# A minibinder for a Chrysomelinae C-type lectin domain-containing protein

The target was a C-type lectin domain-containing protein from Chrysomelinae, possibly a single domain of it.

Target sequence: MLFDYIYHFKNSKNMVRVAIYQIYFLFLCSLTSTLVIATRKDEGWERVYANNITSVIPLHYYGGKSYYMGTHFRATYHQAIAFCEQIHMTLLSIRSYEENERIYKFIREASVGNEYWTSGTRLVDGFSWLWLPYGERIDYTNWSNGQPSDVNEKCLQLWVVNGKLHWNDRPCDVKFWFICERFDNANVGPSF

Starting binder: DDDDEYEVTVQFPDGKKSTAPVPADGNIYLVIFEYEDNLIVVDLDDGIIEEVITIDLKKLLGDD

This is the structural model for those sequences.
């Protein structure tokens, strides 16, 4: 099996190094592979018109977490969980008023939409609202007035209403935008 | 400094390229490219590629 190498490189001043994923192996083995390169814009790289949609999304930071908003598709609750896990993140949890307000700011700045999945659910026992994947009880809440209102709506959705970010219960198979989270690297212990 | 950018380029298996400008502001970015039924997710930390992940959207979403 061929090794794909990711080379670390940094744009500093006017000097850029191009990282190459085993160009020699690609040429000799006739394999097709994905090559990823980052270069300083002003080093003469002509703009390539792409047929594909691209997104450049800064991770937002708050309270020891980084956040990512999915912009390429809306998802069911379980699809959103699966996507976040595939990028080594988890579906959003909101644990304080201050975090809720920061997520609202993130949503406003991104301007993607007004309705987002979180990891919150009562699917486990039909009654208890938990943050997944760890099953932590939800203590801080910001339900819209009258919510949760329908015993068949078992997943926790955020919605922007009247200039505020509130919470709603929804059927888990409805497709919404979503936000992934991960703890900052400073919170990752030396377990490996 | 203020106007500095990285250009992240993905060359796909068919030889086509897609390029995205990324600010050189010290933030971490996810740069996401679509290719056929895949998303190619580049985790970029201040110009350093930390990880490249390919997500099969057909598997993830089914017949949508």
């Amino acid at each position: 099996m061929l090794f794909d190498y990711i080379y670390h490189f940094k744009n500093s001043k006017n000097m850029v190094r191009v990282a190459i994923y085993q160009i020699y192996f690609l040429f000799l083995c006739s394999l097709t592979s994905t090559l990823v390169i980052a270069t300083r814009k002003d080093e003469g790289w002509e703009r390539v018109y792409a047929n594909n949609i691209t997104s450049v999304i800064p991770l937002h930071y708050y309270g020891g977490k980084s956040y990512y908003m999915g912009t390429h598709f809306r998802a069911t609750y379980h699809q959103a969980i699966a996507f976040c896990e595939q990028i080594h993140m988890t579906l959003l949890s909101i644990r304080s008023y201050e975090e809720n307000e920061r997520i609202y700011k993130f949503i406003r700045e991104a301007s993607v939409g007004n309705e987002y999945w979180t990891s919150g659910t009562r699917l486990v026992d039909g009654f208890s609202w938990l943050w997944l994947p760890y099953g932590e009880r939800i203590d801080y809440t910001n339900w819209s007035n009258g919510q949760p209102s329908d015993v068949n709506e078992k997943c926790l959705q955020l919605w922007v209403v009247n200039g505020k970010l509130h919470w709603n219960d929804r059927p888990c198979d409805v497709k919404f935008w979503f936000i992934c989270e991960r703890f900052d690297n400073a919170n990752v212990g030396p377990s490996f | 400094d203020d106007d500095d950018e990285y250009e992240v380029t993905v060359q796909f298996p068919d030889g086509k390229k897609s390029t995205a400008p990324v600010p050189a502001d010290g933030n971490i970015y996810l740069v996401i490219f679509e290719y056929e039924d895949n998303l190619i997710v580049v985790d970029l930390d201040d110009g350093i590629i930390e990880e490249v992940i390919t997500i099969d959207l057909k598997k993830l979403l089914g017949d949508d």

All structures and binding outcomes here came from computational prediction, and none was measured in an experiment.

## The binder's first three strands

The first step put phenylalanine in place of the binder's Glu7 and aspartate in place of Glu51. Glu7 had paired backbones with target Thr39 and lain against Lys41, while Glu51 had packed and hydrogen-bonded with target His88. The design ranked better and became the running best. Phe7 kept its predecessor's contacts and reached target Asp42, and Asp51 kept the hydrogen bond. The ring may have covered more surface, though either mutation could have been responsible.

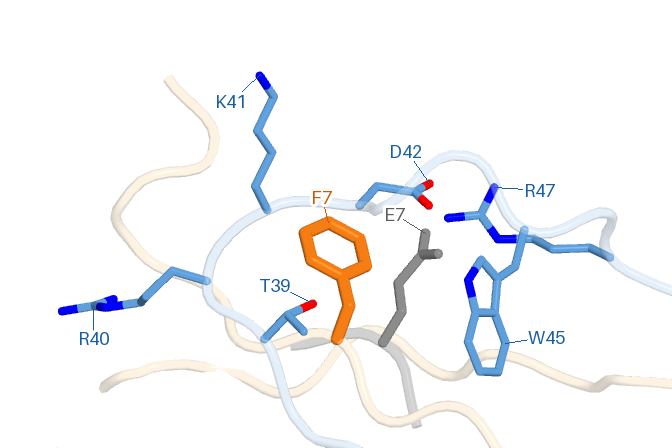
Phenylalanine in place of Glu7 near target Thr39, Lys41 and Asp42, with the old side chain gray, the new one orange and target residues blue. The close-ups each come from a single predicted structure, whose polar contacts are dashed; the text counts only contacts that most of the models share.

Next came phenylalanine in place of Lys17, which had rested on target Trp45, and leucine in place of Phe33, which had rested on target Thr54. Predicted binding was weaker. Both new side chains merely grazed the target, suggesting a loss of packing.

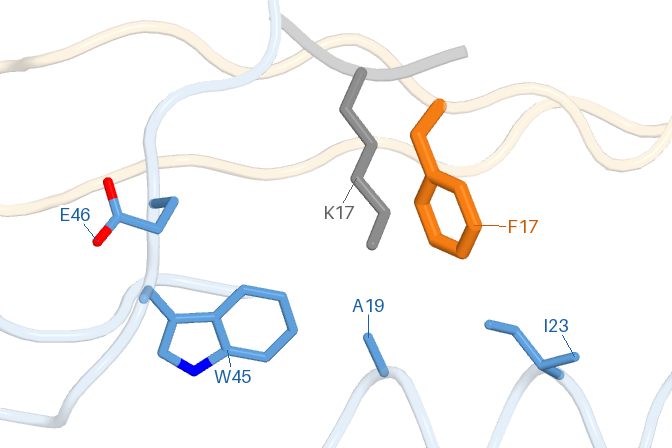
Phenylalanine in place of Lys17, near target Trp45 and Glu46.

Step three introduced valine in place of Leu30, which had packed against target Leu59 and Tyr68, and aspartate in place of Gly47, a loop residue skimming target Ala38. The variant ranked worse. Val30 retained the same partners and Asp47 found none. Valine may have filled the site less well, or the loop may have needed glycine's flexibility.

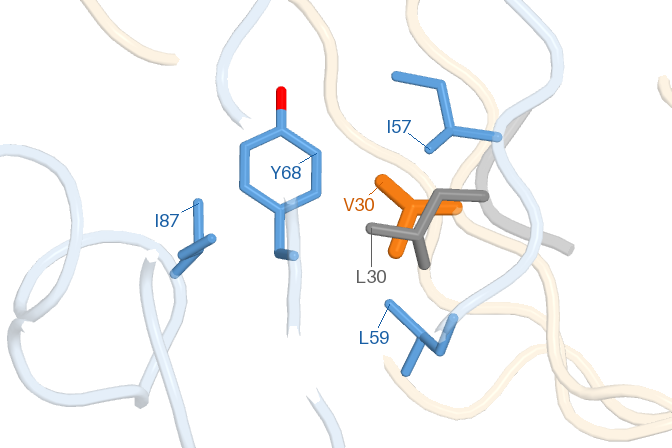
Valine in place of Leu30, among target Ile57, Leu59 and Tyr68.

## Around target Arg182 and Ile87

Step four combined serine in place of Thr19, isoleucine in place of Asn27 and glutamate in place of Asp43. The old residues had, respectively, packed on target Arg47, brushed Pro58 and formed a salt bridge with Arg182. These mutations were predicted to stabilize the complex, and all were carried into the new running best. Ser19 let go of the target, Glu43 kept the bridge, and Ile27 settled against Pro58, while the backbone of the binder's Ile28 gained a hydrogen bond to target Tyr61. A nonpolar partner for the proline ring plausibly helped, although it was not tested alone.

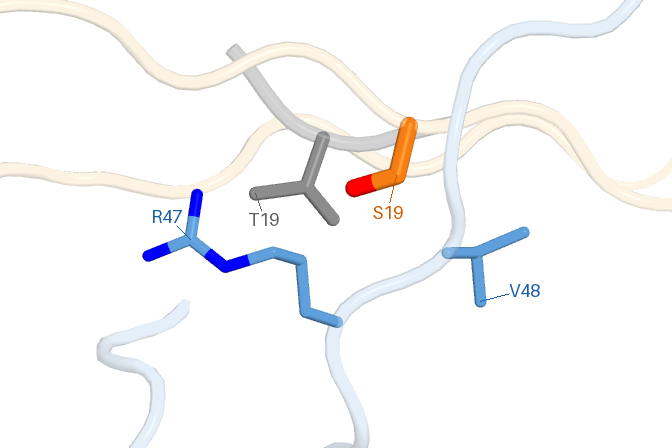
Serine in place of Thr19, beside target Arg47 and Val48.

Asparagine in place of Glu43, the partner of target Arg182, was then tried with phenylalanine in place of Leu60, a helix residue against target Phe73, Ala82 and Phe83. Predicted binding was far weaker. Phe60 extended to target Gln79 and Gln86, but neutral Asn43 could form no salt bridge. The lost charge pair and crowding by the ring were both possible causes.

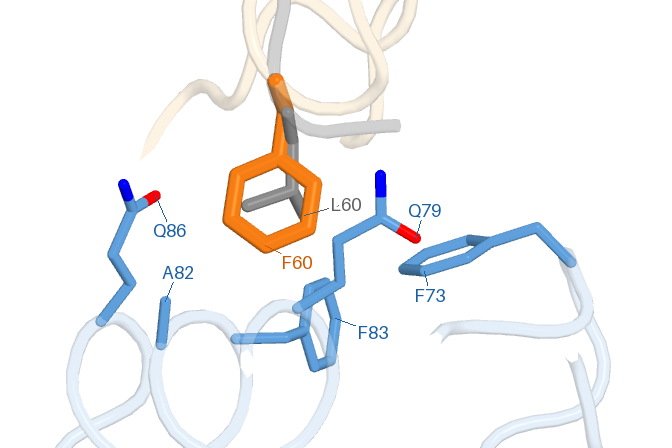
Phenylalanine in place of Leu60 near target Phe73, Ala82 and Phe83, with the old binder overlaid on the new pose.

In step six, tyrosine stood in place of Val41 and glutamine in place of Ile48, residues that had leaned on target Ile87 and Arg17, respectively. The design ranked far worse. Tyr41 added a hydrogen bond to target Tyr68 and packing on Phe83, whereas Gln48 lost contact. The extra interactions may not have repaid the cost of fitting a large ring into a valine's space.

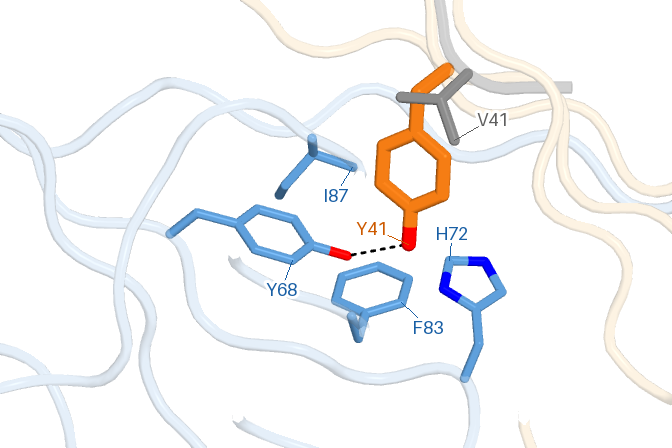
Tyrosine in place of Val41, among target Tyr68, Phe83 and Ile87.

Step seven paired alanine in place of Ser18, lightly touching target Val48, Ala50 and Thr54, with histidine in place of the salt-bridging Glu43. This was predicted to destabilize the complex greatly. Ala18 stayed peripheral, and His43 hydrogen-bonded to the backbone of target Ile87, probably a poor exchange for the bridge to Arg182.

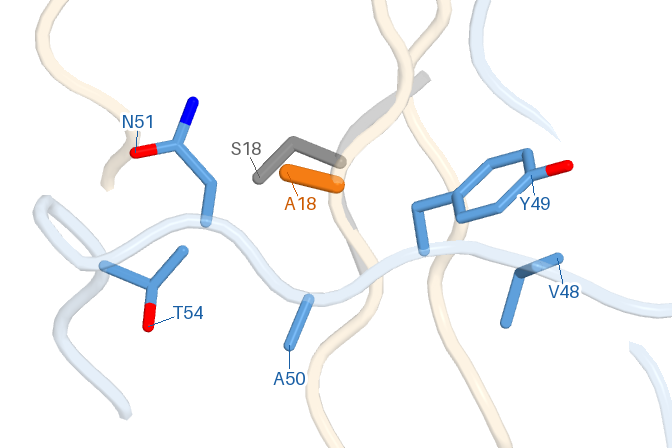
Alanine in place of Ser18, near target Tyr49, Ala50 and Thr54.

Methionine in place of Pro23, which had grazed target Val56, came next, with alanine in place of Val41, the neighbor of target Ile87. Predicted binding fell sharply. Met23 made no lasting contact, Ala41 scarcely reached Ile87, and the binder's Val22 and Tyr29 came off target Val56. Both hydrophobic patches appeared to loosen.

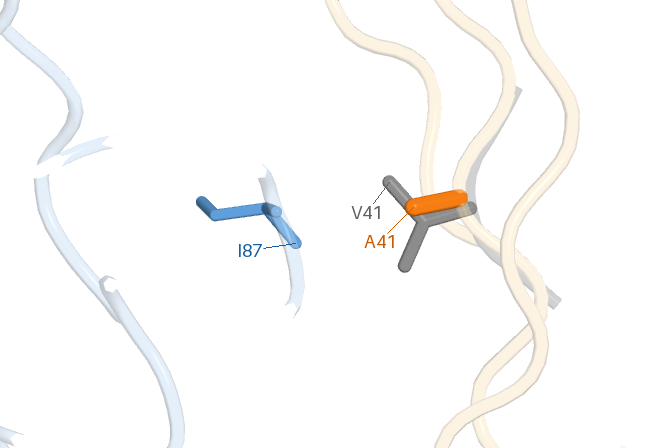
Alanine in place of Val41, opposite target Ile87.

## The paired strands and their hydrophobic flanks

Step nine used arginine in place of Gln11, alanine in place of Leu30 and leucine in place of Val52. Gln11 had paired backbones with target Leu35, Leu30 had packed on target Leu59 and Tyr68, and Val52 had met target Val36. The result ranked far worse. Arg11 and Leu52 kept their partners, but Ala30 lost Leu59 and the binder shifted, perhaps because alanine left a gap.

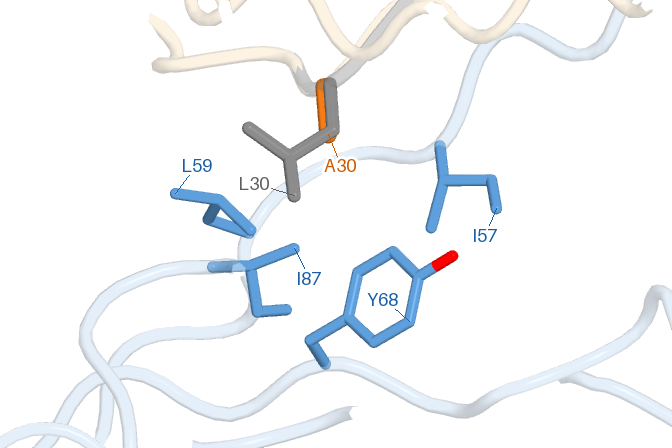
Alanine in place of Leu30, near target Leu59 and Tyr68.

Step ten brought isoleucine in place of Leu39, alanine in place of Val52 and valine in place of Leu61, which had packed on target His72, Val36 and Phe73, respectively. Predicted binding weakened. Ile39 traded His72 for target Phe83, Ala52 nearly lost Val36, and Val61 kept Phe73 while adding packing on Gln79. The contacts singled out no cause.

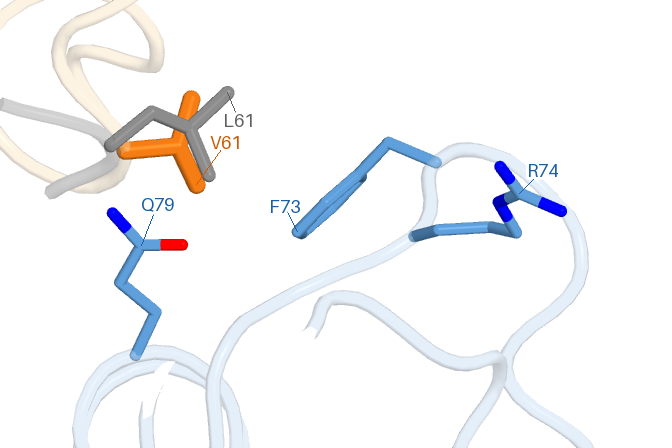
Valine in place of Leu61, beside target Phe73 and Gln79.

Then came lysine in place of Glu5, glutamate in place of Phe7 and glutamine in place of Leu30. Glu5 had skimmed target Thr39 and Arg40, Phe7 had covered target Arg40 and Lys41, and Leu30 still lay on target Leu59 and Tyr68. The mutations were predicted to destabilize the complex severely. Lys5 gained backbone pairing with Lys41, but Glu7 lost the ring's packing and Gln30 lost Tyr68. Polar groups probably suited these packing sites poorly.

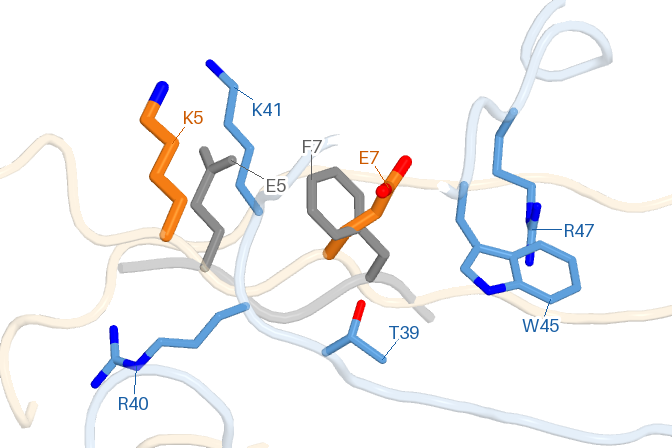
Glutamate in place of Phe7 and lysine in place of Glu5, along target Thr39, Arg40 and Lys41.

Step twelve tested glutamate in place of Ser18, alanine in place of Val52 and valine in place of Ile53. Ser18 had only brushed the target, Val52 had packed on target Val36, and Ile53 on target Gln86 and Ile87. The ranking was essentially unchanged, and the running best stood. Glu18 hydrogen-bonded to target Thr54, Ala52 lost contact and Val53 kept only Ile87. Gains and losses may have cancelled, or all may have been minor.

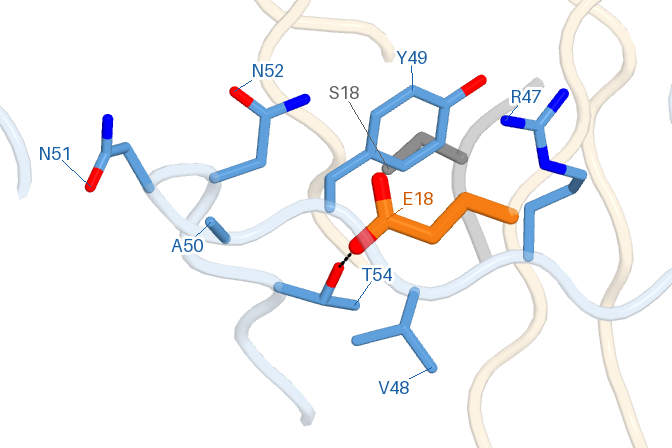
Glutamate in place of Ser18, near target Ala50, Asn52 and Thr54.

Glycine in place of Val41, against target Ile87, was combined with proline in place of Ile55, against target Phe83 and Gln86. Predicted binding was much weaker. Gly41 touched nothing steadily, and Pro55 retained only Gln86. Besides shedding nonpolar contact, both residues tend to disrupt strands, which may have compounded the loss.

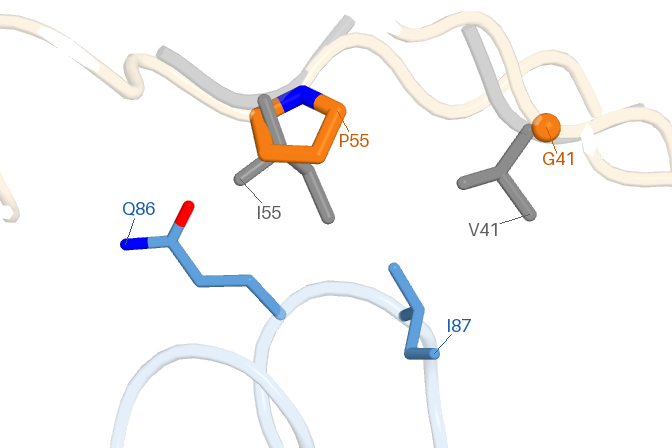
Proline in place of Ile55 and glycine in place of Val41 near target Gln86 and Ile87, with the old binder overlaid on the new pose.

## Near target His72 and along the first strand

Step fourteen set leucine in place of Phe33, isoleucine in place of Leu39 and arginine in place of Glu50. Phe33 had packed on target Thr54 and Leu39 on target His72, while Glu50 had no steady partner. This variant ranked worse. Leu33 held Thr54, Arg50 remained free, and Ile39 moved to target Phe73. Isoleucine had again left His72, hinting that leucine's shape fitted better.

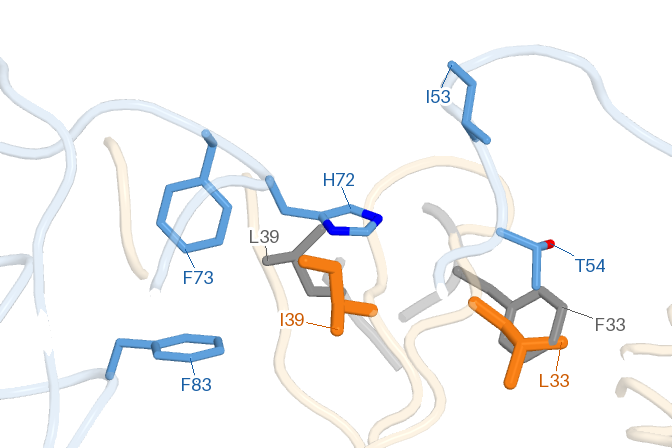
Isoleucine in place of Leu39 and leucine in place of Phe33, near target Thr54, His72 and Phe73.

The next mutations were valine in place of Ile32, lysine in place of Leu39 and leucine in place of Ile40. Ile32 had packed on target Tyr68 and His72, Leu39 had shared His72, and Ile40 had grazed target Thr34. Together they were predicted to destabilize the complex. Leu40 stayed marginal, Val32 kept only its backbone pairing with target Ser55, and Lys39 lost contact. Uncovering the aromatic rings was the likely cost.

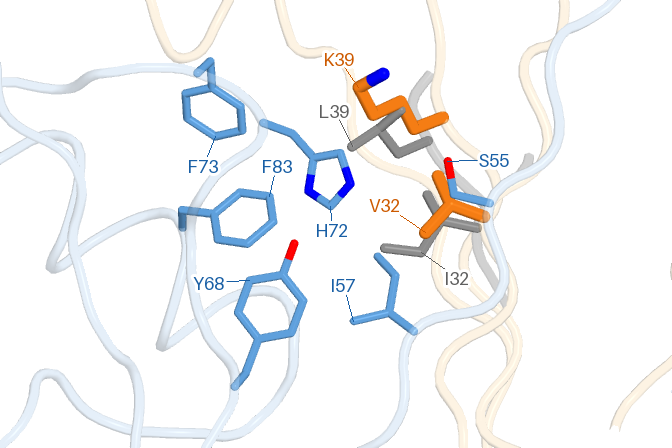
Valine in place of Ile32 and lysine in place of Leu39, facing target Tyr68 and His72.

Step sixteen joined tyrosine in place of Phe7, which lay over target Arg40 and Lys41, to asparagine in place of Glu43, the partner of target Arg182. Predicted binding declined. Tyr7 spread onto target Asp42 and Arg47, but the salt bridge was gone, a loss shared with earlier variants at binder position 43 and the simplest explanation.

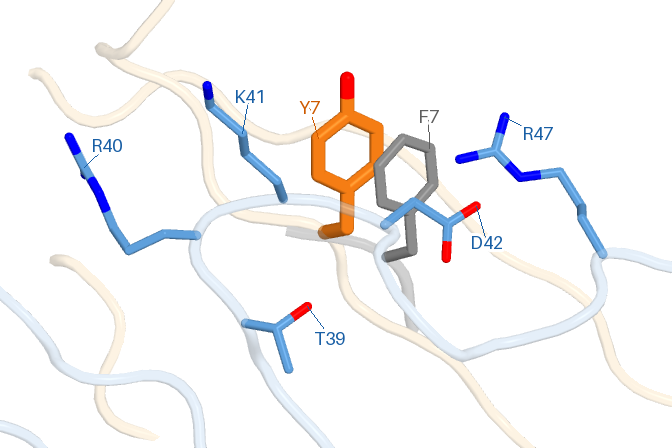
Tyrosine in place of Phe7, near target Arg40, Lys41, Asp42 and Arg47.

Step seventeen placed tryptophan in place of Asp1, leucine in place of Gln11 and threonine in place of Val41. Asp1 had been free of steady contact, Gln11 had paired with target Leu35, and Val41 had packed on target Ile87. The design ranked far worse. The prediction settled on no reliable arrangement, so contacts could not explain the result.

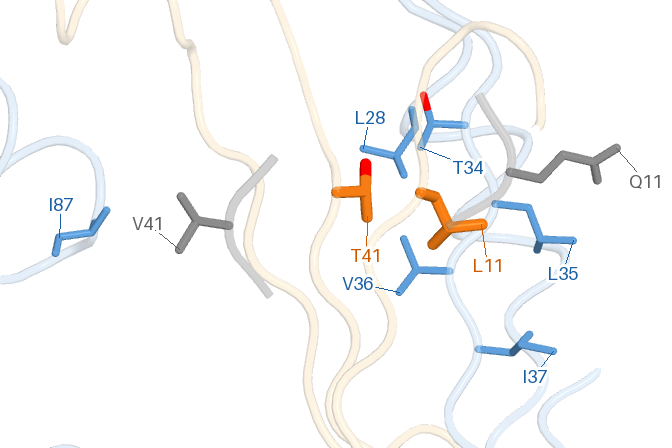
Leucine in place of Gln11 and threonine in place of Val41 near target Leu35 and Ile87, with the variant overlaid on the earlier design's pose.

Step eighteen introduced arginine in place of Glu5, arginine in place of Pro13 and lysine in place of Tyr29. Glu5 had brushed target Thr39 and Arg40, Pro13 had packed on target Thr32, and Tyr29 had spanned target Val56, Ile57 and Pro58. Predicted binding dropped steeply. Arg5 sat near the like-charged target Lys41, Arg13 only grazed target Met1, and Lys29 lost Ile57. Repulsion and thinner packing probably both contributed.

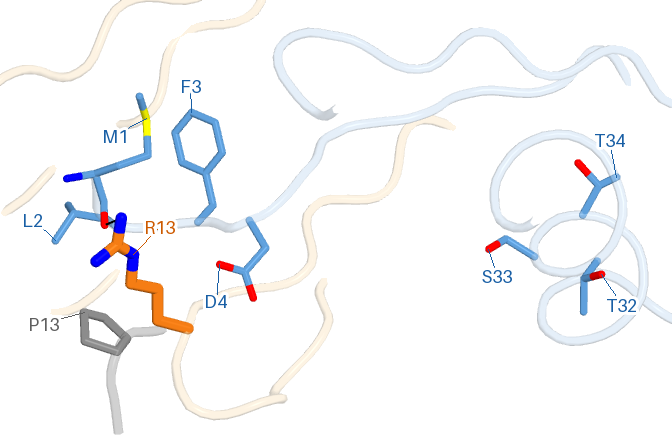
Arginine in place of Pro13, near target Met1 and Thr32.

## The interface as a whole

The best design was that of step four, carrying Phe7, Ser19, Ile27, Glu43 and Asp51. It ranked far better than the start, and its interface was predicted with confidence.

Final binder: DDDDEYFVTVQFPDGKKSSAPVPADGIIYLVIFEYEDNLIVVELDDGIIEDVITIDLKKLLGDD

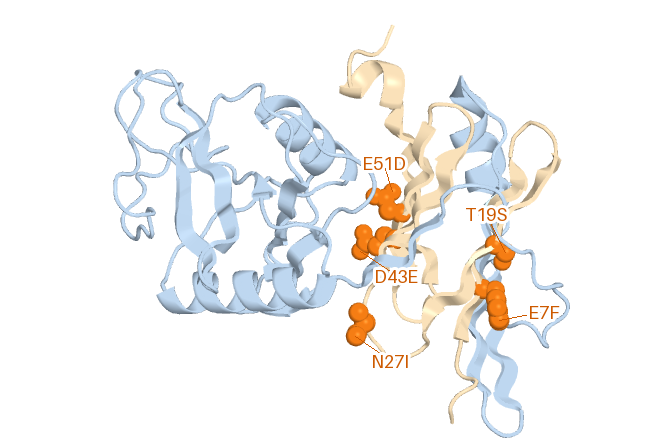
The final complex, with the target pale blue, the binder pale orange and the side chains that differ from the start as orange spheres.

The predictions favored a binder that paired backbones with two target segments: binder residues 7, 9 and 11 with target Thr39, Ile37 and Leu35, and binder residues 28, 30, 32 and 34 with target Leu59, Ile57, Ser55 and Ile53.

Around this frame they favored well-fitted hydrophobic side chains, although mutations always came in groups and individual preferences remained inferences. The binder's Phe7 covered target Arg40 and Lys41, Ile27 and Tyr29 met target Pro58, and Phe33 lay on target Thr54. Its Leu30, Ile32 and Leu39 covered the patch of target Leu59, Tyr68 and His72, while its Val41, Ile55 and Leu60 lined the target helix bearing Phe83 and Ile87. An acid at binder position 43 suited target Arg182.

The predictions disfavored removing that acid, shortening Leu30 or making it polar, placing positive charge near target Lys41, and exchanging Val41 for anything tried, whether larger, smaller or more polar.